# Fitting a nanobody to a helix and a strand

A protein surface made of a helix beside a strand poses a mixed chemical problem. It has nonpolar side chains to cover, backbone groups that need hydrogen bonds once water is displaced, and charged residues that are costly to bury. Here the surface belongs to a lumazine-binding protein from Rhodobacterales, and the binder is a 115-residue nanobody. All structures and binding effects are model predictions, so experiments might show something different.

Target sequence: MMKSVDQYSEIVATVRDYVEGMCNADAEKLRRVMHPKACSIGHFEGGLEWDDTEAFIAVVADMVENPDPDPWFRIKSIHMVGDMASVQIENYWLGMLFDDMLTLLKHNGAWMIVSKVFYQHPS

Starting nanobody: QVQLQESGGGLVQAGGSLRLSCAVSGIGIGLFILYWYRQAPGKQRELVAIIIGAGQAFYADSAKGRFTISRDNTKNTVYLQMDNLKPEDTAVYYCNADGTSTSYWGQGTQVTVSS

Backbone model:
Amino acid sequence: MMKSVDQYSEIVATVRDYVEGMCNADAEKLRRVMHPKACSIGHFEGGLEWDDTEAFIAVVADMVENPDPDPWFRIKSIHMVGDMASVQIENYWLGMLFDDMLTLLKHNGAWMIVSKVFYQHPS
Amino acid sequence: QVQLQESGGGLVQAGGSLRLSCAVSGIGIGLFILYWYRQAPGKQRELVAIIIGAGQAFYADSAKGRFTISRDNTKNTVYLQMDNLKPEDTAVYYCNADGTSTSYWGQGTQVTVSS
């Protein structure tokens, strides 16, 4: 039986891989931590985005020109019940500040992001 | 260069208390996720406590209710308050800062709890 504190450490690792993947256009890292049916949802530059994982990866690949080897992010909260969790983060992506609400599910032994709803802060 | 230096370990009788400190230099700890691990002789290292940048903390079952992780960003230091100590808490305790492309570890401080 895995200890509950180790689950939080694994959730942190999933979130870090997500931020690094997004900031460095690392498609393989994003596929490892985002479920194939996950959705990235929010208003970006005033327009609604509702992308599944591959669409999100494509947007990241299109927009990230200069990888960020040390991306800035901050975990604001983690709430876990059984095999599901919610994580709120702040991060910079392409010089813009976002808050993301991430929903995670432990599936096949790994914590994976199954949804992201984001808020783009005004510049 | 980044250095983590643990202190506050020692010999204590069961039921006693110790406060461990981990002084960090070379980086600011404010946004880092900070960990305390321990390793008893002949055993694998185990995670004891986590504190995230916003101050929320999580504990191993063996530590819940007895240990408190905290941070003081102005002193660039993370703490582990250990109360109601038991002989099974005997171990070398390590702090760890994991935030970027690398993980920083201290050298460890010995805690010995006599029965």

Numbering is sequential along each chain and follows no antibody scheme. The site includes the target's helical residues from Val5 to Glu20, a loop around Asp70, and strand residues from Phe73 to His79. The nanobody meets it mostly through its binding loops, CDR1, CDR2 and CDR3. A script chooses the substitutions, and each mutant is built from and compared with the baseline, the best design so far.

## Mutant 1: L31F+I52Y

In CDR1, Leu31 rests on the target's Trp72 and Arg74, while Ile52 in CDR2 lies against its Ile75 and Ser77. L31F+I52Y is predicted to weaken binding greatly, so the starting design stays.

The mutant cannot be placed reliably on the target. Two aromatic rings may be too bulky here, though their effects cannot be separated.

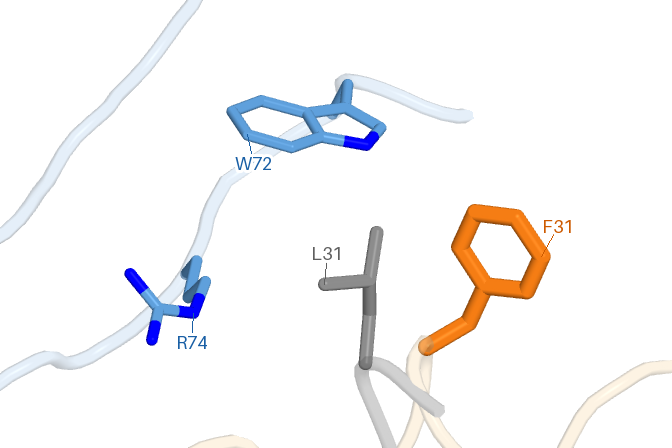
L31F overlaid on the earlier design's pose near target Trp72 and Arg74, with the old side chain gray, the new one orange and target residues blue. The close-ups each come from a single predicted structure, whose polar contacts are dashed; the text follows the consensus of the predictions, so the two can differ.

## Mutant 2: G53A

Gly53 in CDR2 only grazes the target's Ile75. Built from the baseline, the G53A mutant is the stronger predicted binder and takes its place.

Ala53 lightly touches target Arg74 as well as Ile75. So little contact hardly explains the gain, but alanine may help by restricting a flexible backbone.

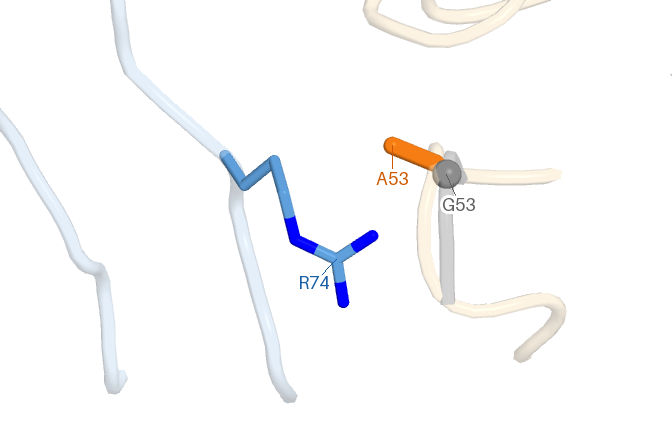
G53A beside target Arg74.

## Mutant 3: I33D+I50M+A53W+Y59M

On the target's helix, binder Ile33 covers Val12 and binder Ile50 meets Val5, Tyr8 and Ser9. The nanobody's Ala53 brushes the strand, and its Tyr59 skims target Ser4 and Val5. The prediction for I33D+I50M+A53W+Y59M is a large regression from the baseline.

No dependable binding arrangement emerges. A charge against valine or a bulky tryptophan by the strand could each be responsible.

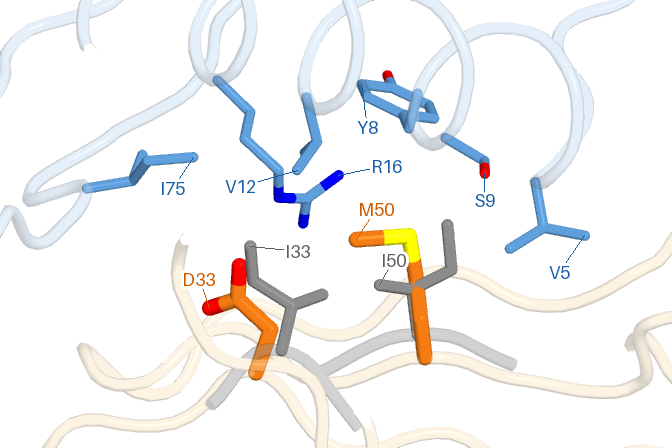
I50M and I33D with target Val5, Tyr8, Ser9 and Val12.

## Mutant 4: F58I

Phe58 in CDR2 touches both Tyr8 on the target's helix and Ile78 on its strand. F58I gives a worse predicted binder and is dropped.

Ile58 keeps target Tyr8 but loses Ile78, and binder Ile50 slips from target Ser9. The broad ring probably fills this space better than a shorter, branched side chain.

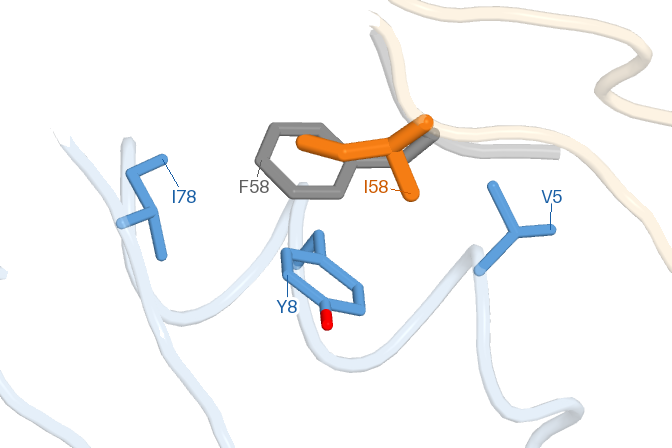
F58I among target Val5, Tyr8 and Ile78.

## Mutant 5: L31N+I52L

The binder is changed by L31N+I52L, replacing the leucine on target Trp72 and Arg74 and the isoleucine on target Ile75 and Ser77. What follows is enhanced predicted binding, and both substitutions are kept.

Asn31 holds on to target Trp72, and Leu52 settles against target Ile78. Elsewhere, binder Ala53 gains a backbone hydrogen bond to target Arg74, and Thr100 in CDR3 reaches target Glu20. The loops may be seated better, but neither substitution can claim the gain alone.

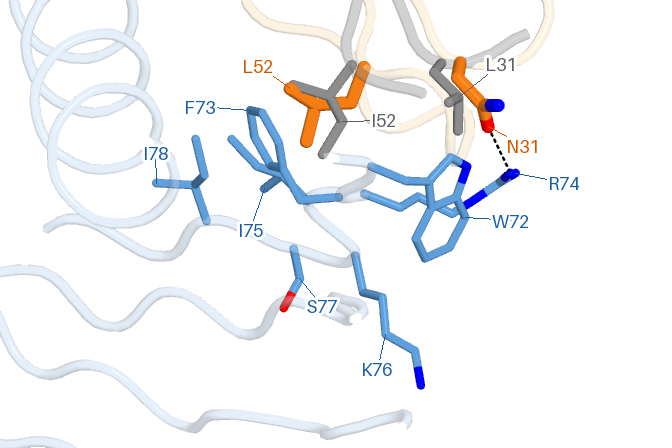
I52L and L31N along target residues Trp72 to Ile78.

## Mutant 6: G30W+N31W+I33F+G99Q

In CDR1, Gly30 has no lasting contact, Asn31 touches target Trp72, and Ile33 covers target Val12. The backbone of Gly99 in CDR3 hydrogen-bonds to target Arg16. G30W+N31W+I33F+G99Q sharply weakens computed binding and is discarded.

With no trustworthy complex to inspect, crowding is only a plausible guess, suggested by the growth of all four residues.

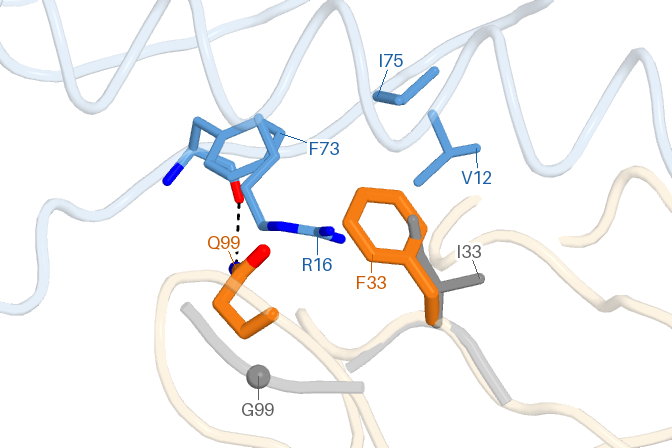
I33F and G99Q with target Val12, Arg16, Phe73 and Ile75.

## Mutant 7: I33T

Binder Ile33 sits on target Val12, and I33T keeps its branched shape while making it smaller and more polar. This mutant is modelled as the stronger binder and becomes the baseline.

Thr33 still covers Val12. Binder Asn31 now lies against target Arg74 and hydrogen-bonds to the backbone of target Phe73, although binder Ala53 and Gly99 lose their backbone bonds to the target's arginines. A smaller residue may let CDR1 settle closer to the strand.

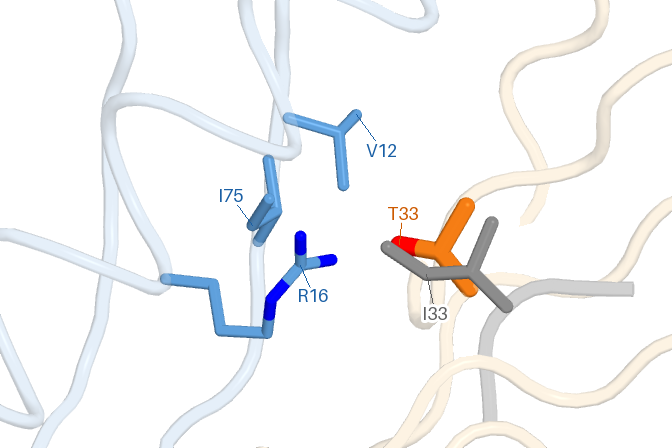
I33T near target Val12, Arg16 and Ile75.

## Mutant 8: N31D

Binder Asn31 contacts the target's Trp72 and Arg74 and bonds to its Phe73 backbone. N31D, which swaps amide for carboxylate, registers as a predicted regression, so asparagine stays.

Asp31 touches and hydrogen-bonds to Trp72 but loses the other two partners, and binder Thr100 loses a hydrogen bond to target Asp70. The likely problem is that aspartate's side chain cannot donate a hydrogen bond to a backbone carbonyl. Having an arginine nearby does not appear to compensate.

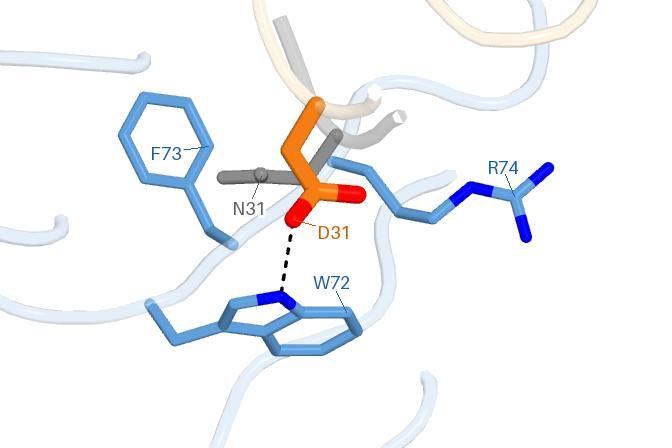
N31D beside target Trp72, Phe73 and Arg74.

## Mutant 9: N31Q+Y35F+L52F+F58W

Binder Asn31 engages target Trp72 through Arg74, and binder Tyr35 grazes the helix at Ser9 and Val12. In CDR2, Leu52 now lies across target Ile75, Ser77 and Ile78, while Phe58 spans target Tyr8 and Ile78. N31Q+Y35F+L52F+F58W makes a far worse binder in the model.

Its position on the target is uncertain. Each swap looks conservative, but three add size where the fit may already be close.

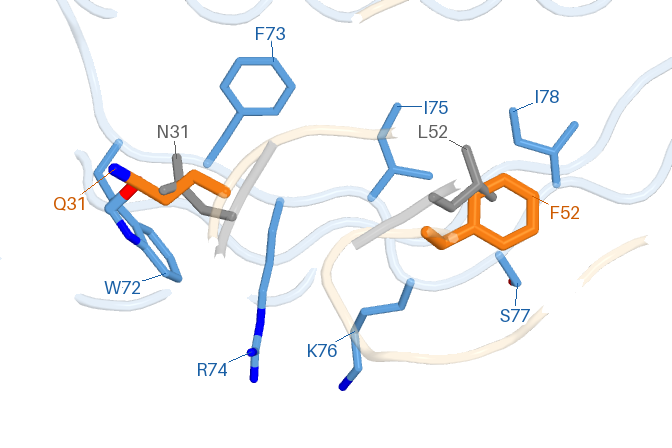
L52F and N31Q along target residues Trp72 to Ile78.

## Mutant 10: L52I

L52I returns the binder's Leu52, which touches target Ile75, Ser77 and Ile78, to its original identity. No net effect on predicted binding follows, and leucine is retained.

Ile52 gives up Ile78, while binder Ala54 gains a bond between its backbone and that of target Ile75. Either isomer seems acceptable, which suggests that L31N mattered more in mutant 5, although the background has since changed.

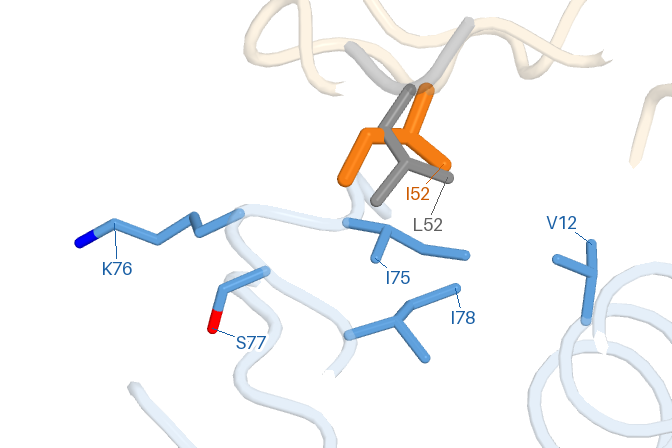
L52I with target Val12 and Ile75 to Ile78.

## Mutant 11: G28T+T100S

Binder Gly28 makes no persistent contact, whereas binder Thr100 touches the target's Glu20, Pro71 and Phe73 and hydrogen-bonds to its Asp70. G28T+T100S leaves expected binding about as it is, and the baseline stands.

Thr28 finds no steady partner either. Ser100 keeps Asp70 and Pro71, so the extra packing from threonine's methyl group appears dispensable.

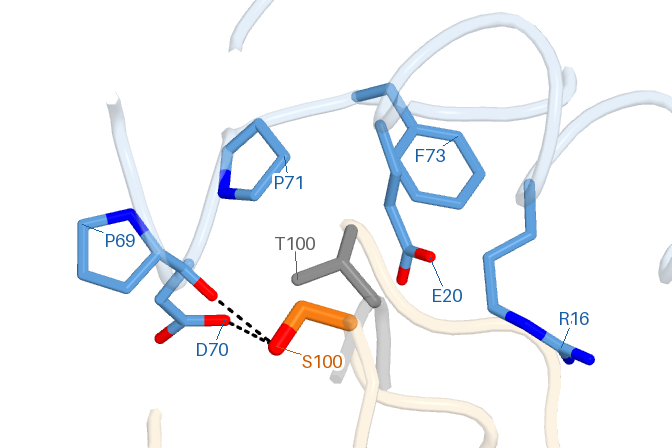
T100S near target Glu20, Asp70, Pro71 and Phe73.

## Mutant 12: F32R+A54G+G99A+T100S

In the binder, Phe32 has no steady partner, Ala54 leans on target Lys76, Gly99 brushes target Arg16, and Thr100 bonds to target Asp70 while touching the surrounding surface. The F32R+A54G+G99A+T100S mutant is the stronger computed binder, and all four substitutions carry forward.

Arg32 forms a salt bridge with target Asp70, though it also approaches the like charge of target Arg16. Gly54 pairs backbone to backbone with target Ile75, and binder Ala53 regains its bond to target Arg74. Ser100 now bonds to the backbone of target Pro69, Ala99 remains marginal, and binder Phe58 loses target Ile78. The salt bridge and strand bonds plausibly outweigh the costs, but no single substitution is isolated.

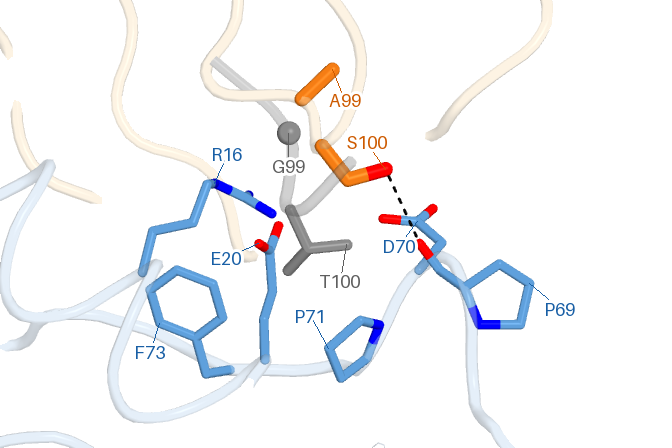
T100S and G99A with target Arg16, Glu20, Pro69 and Asp70.

## Mutant 13: I50V

Ile50 in CDR2 rests on the target's Val5, Tyr8 and Ser9. For I50V, the prediction is essentially no change from the baseline, which keeps isoleucine.

Val50 merely skims Val5, but binder Tyr35 now presses on target Ser9 and may make up some of the difference.

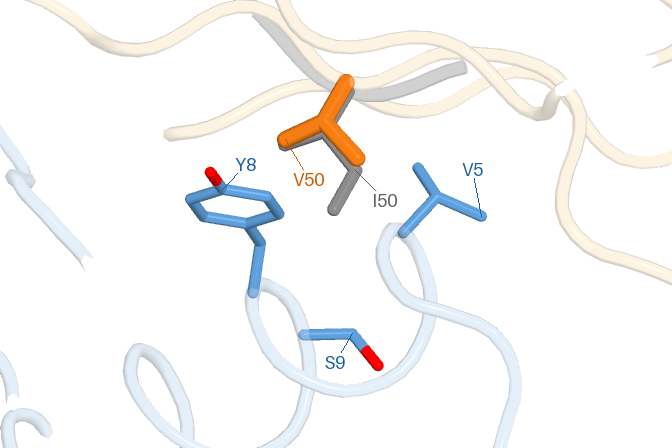
I50V facing target Val5, Tyr8 and Ser9.

## Mutant 14: L52F

Binder Leu52 lies along the target's strand at Ile75, Ser77 and Ile78. L52F yields a far worse predicted binder and is rejected.

No convincing bound structure results, and this time one substitution is enough. A rigid ring probably does not fit here, which could also account for mutants 1 and 9, both aromatic at this position.

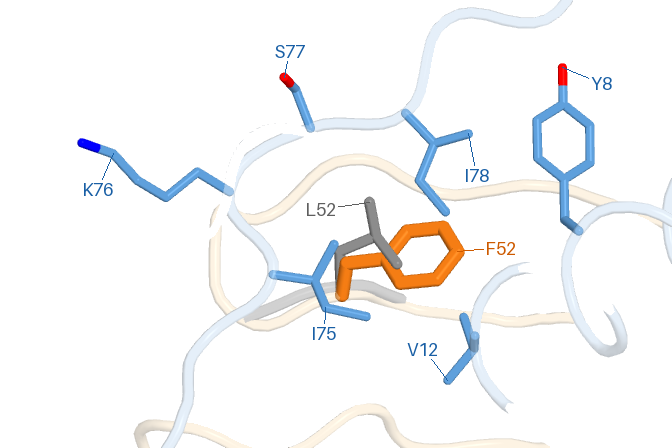
L52F overlaid on the earlier design's pose, with target Tyr8, Val12 and Ile75 to Ile78.

## Mutant 15: I50L

I50L moves the branch point of the binder side chain that covers target Val5, Tyr8 and Ser9. There is no net effect on modelled binding, so the baseline holds.

Leu50 keeps the same partners. Taken with the valine result, this suggests that the helix accepts several aliphatic shapes.

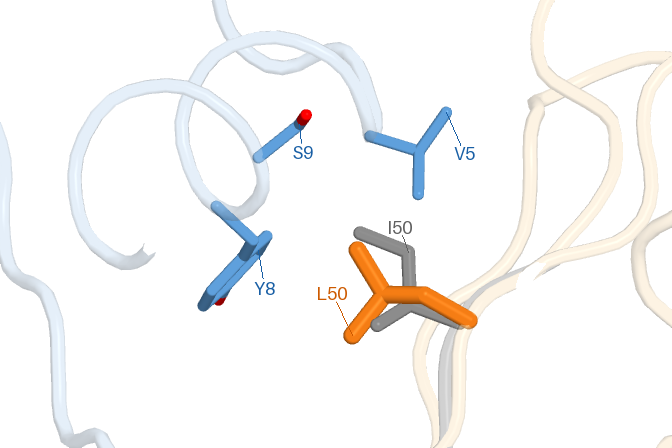
I50L facing target Val5, Tyr8 and Ser9.

## Mutant 16: S100P

Ser100 in CDR3 hydrogen-bonds to the backbone of target Pro69. S100P leaves predicted binding roughly where it is and is not adopted.

Pro100 trades that bond for packing against target Asp70, while binder Phe58 recovers target Ile78 and binder Asp98 meets target Val12. Either these contacts compensate or the bond is worth little.

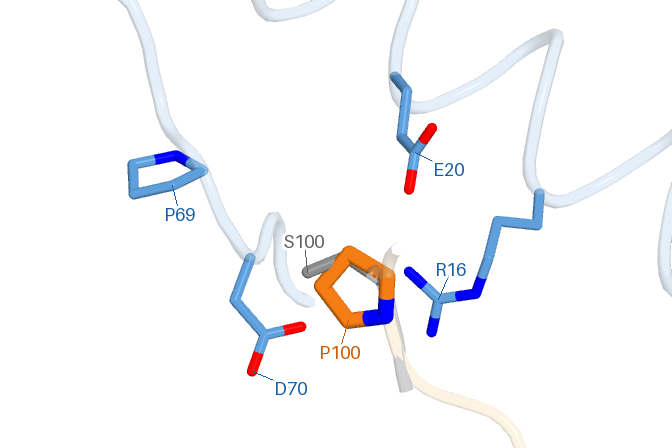
S100P near target Arg16, Glu20, Pro69 and Asp70.

## Mutant 17: N31G+I50V+F58G+Y59S

Binder Asn31 holds target Trp72 through Arg74. In CDR2, Ile50 covers target Val5, Tyr8 and Ser9, Phe58 touches target Tyr8, and Tyr59 grazes target Val5. The N31G+I50V+F58G+Y59S mutant is by far the weaker predicted binder, and the baseline stays.

It has no reliable placement. Since I50V alone is tolerated, removing the side chains at 31 and 58 is the likelier cause, though Y59S may contribute.

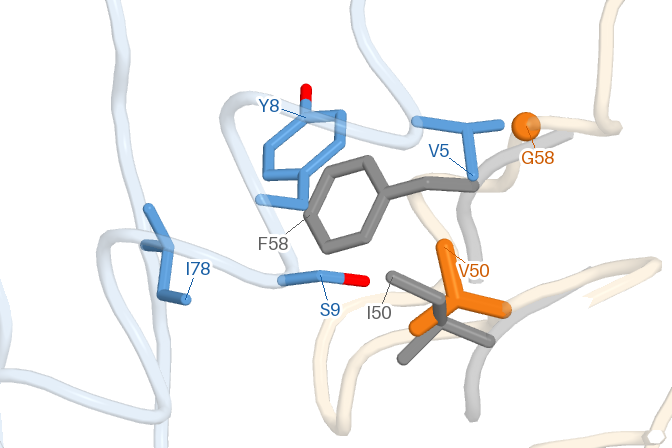
I50V and F58G with target Val5, Tyr8, Ser9 and Ile78.

## What this target wants from a binder

The best design is mutant 12, which carries L31N+F32R+I33T+I52L+G53A+A54G+G99A+T100S and is predicted to bind far better than the starting nanobody.

Final sequence: QVQLQESGGGLVQAGGSLRLSCAVSGIGIGNRTLYWYRQAPGKQRELVAIILAGGQAFYADSAKGRFTISRDNTKNTVYLQMDNLKPEDTAVYYCNADASSTSYWGQGTQVTVSS

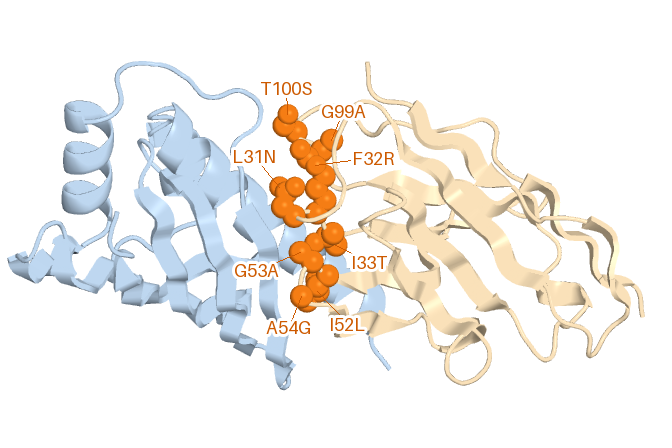
The whole final complex, with the target pale blue, the binder pale orange and side chains that differ from the start shown as orange spheres.

Along the target's strand, the predictions favor modest side chains and hydrogen bonds to the backbone. Binder Asn31 bonds to target Phe73, binder Ala53 and Gly54 to target Ile75, and binder Gln56 to target Ile78. Leucine or isoleucine at binder position 52 supplies the packing.

On the helix, they favor mostly nonpolar cover. The binder's framework Leu47 sits on target Val5, its position 50 accepts isoleucine, leucine or valine, and its Phe58 meets target Tyr8. Against target Val12, threonine does better than isoleucine at binder position 33.

The favored design also pairs binder Arg32 with target Asp70 and binder Asp98 with target Arg16, although neither salt bridge is tested alone. Binder position 100 appears tolerant of threonine, serine and proline.

The predictions argue most clearly against phenylalanine at binder position 52, and also against aspartate at 31 and isoleucine at 58. Combinations that add several bulky residues to the interface, or cut its contact residues back to glycine, fare poorly too.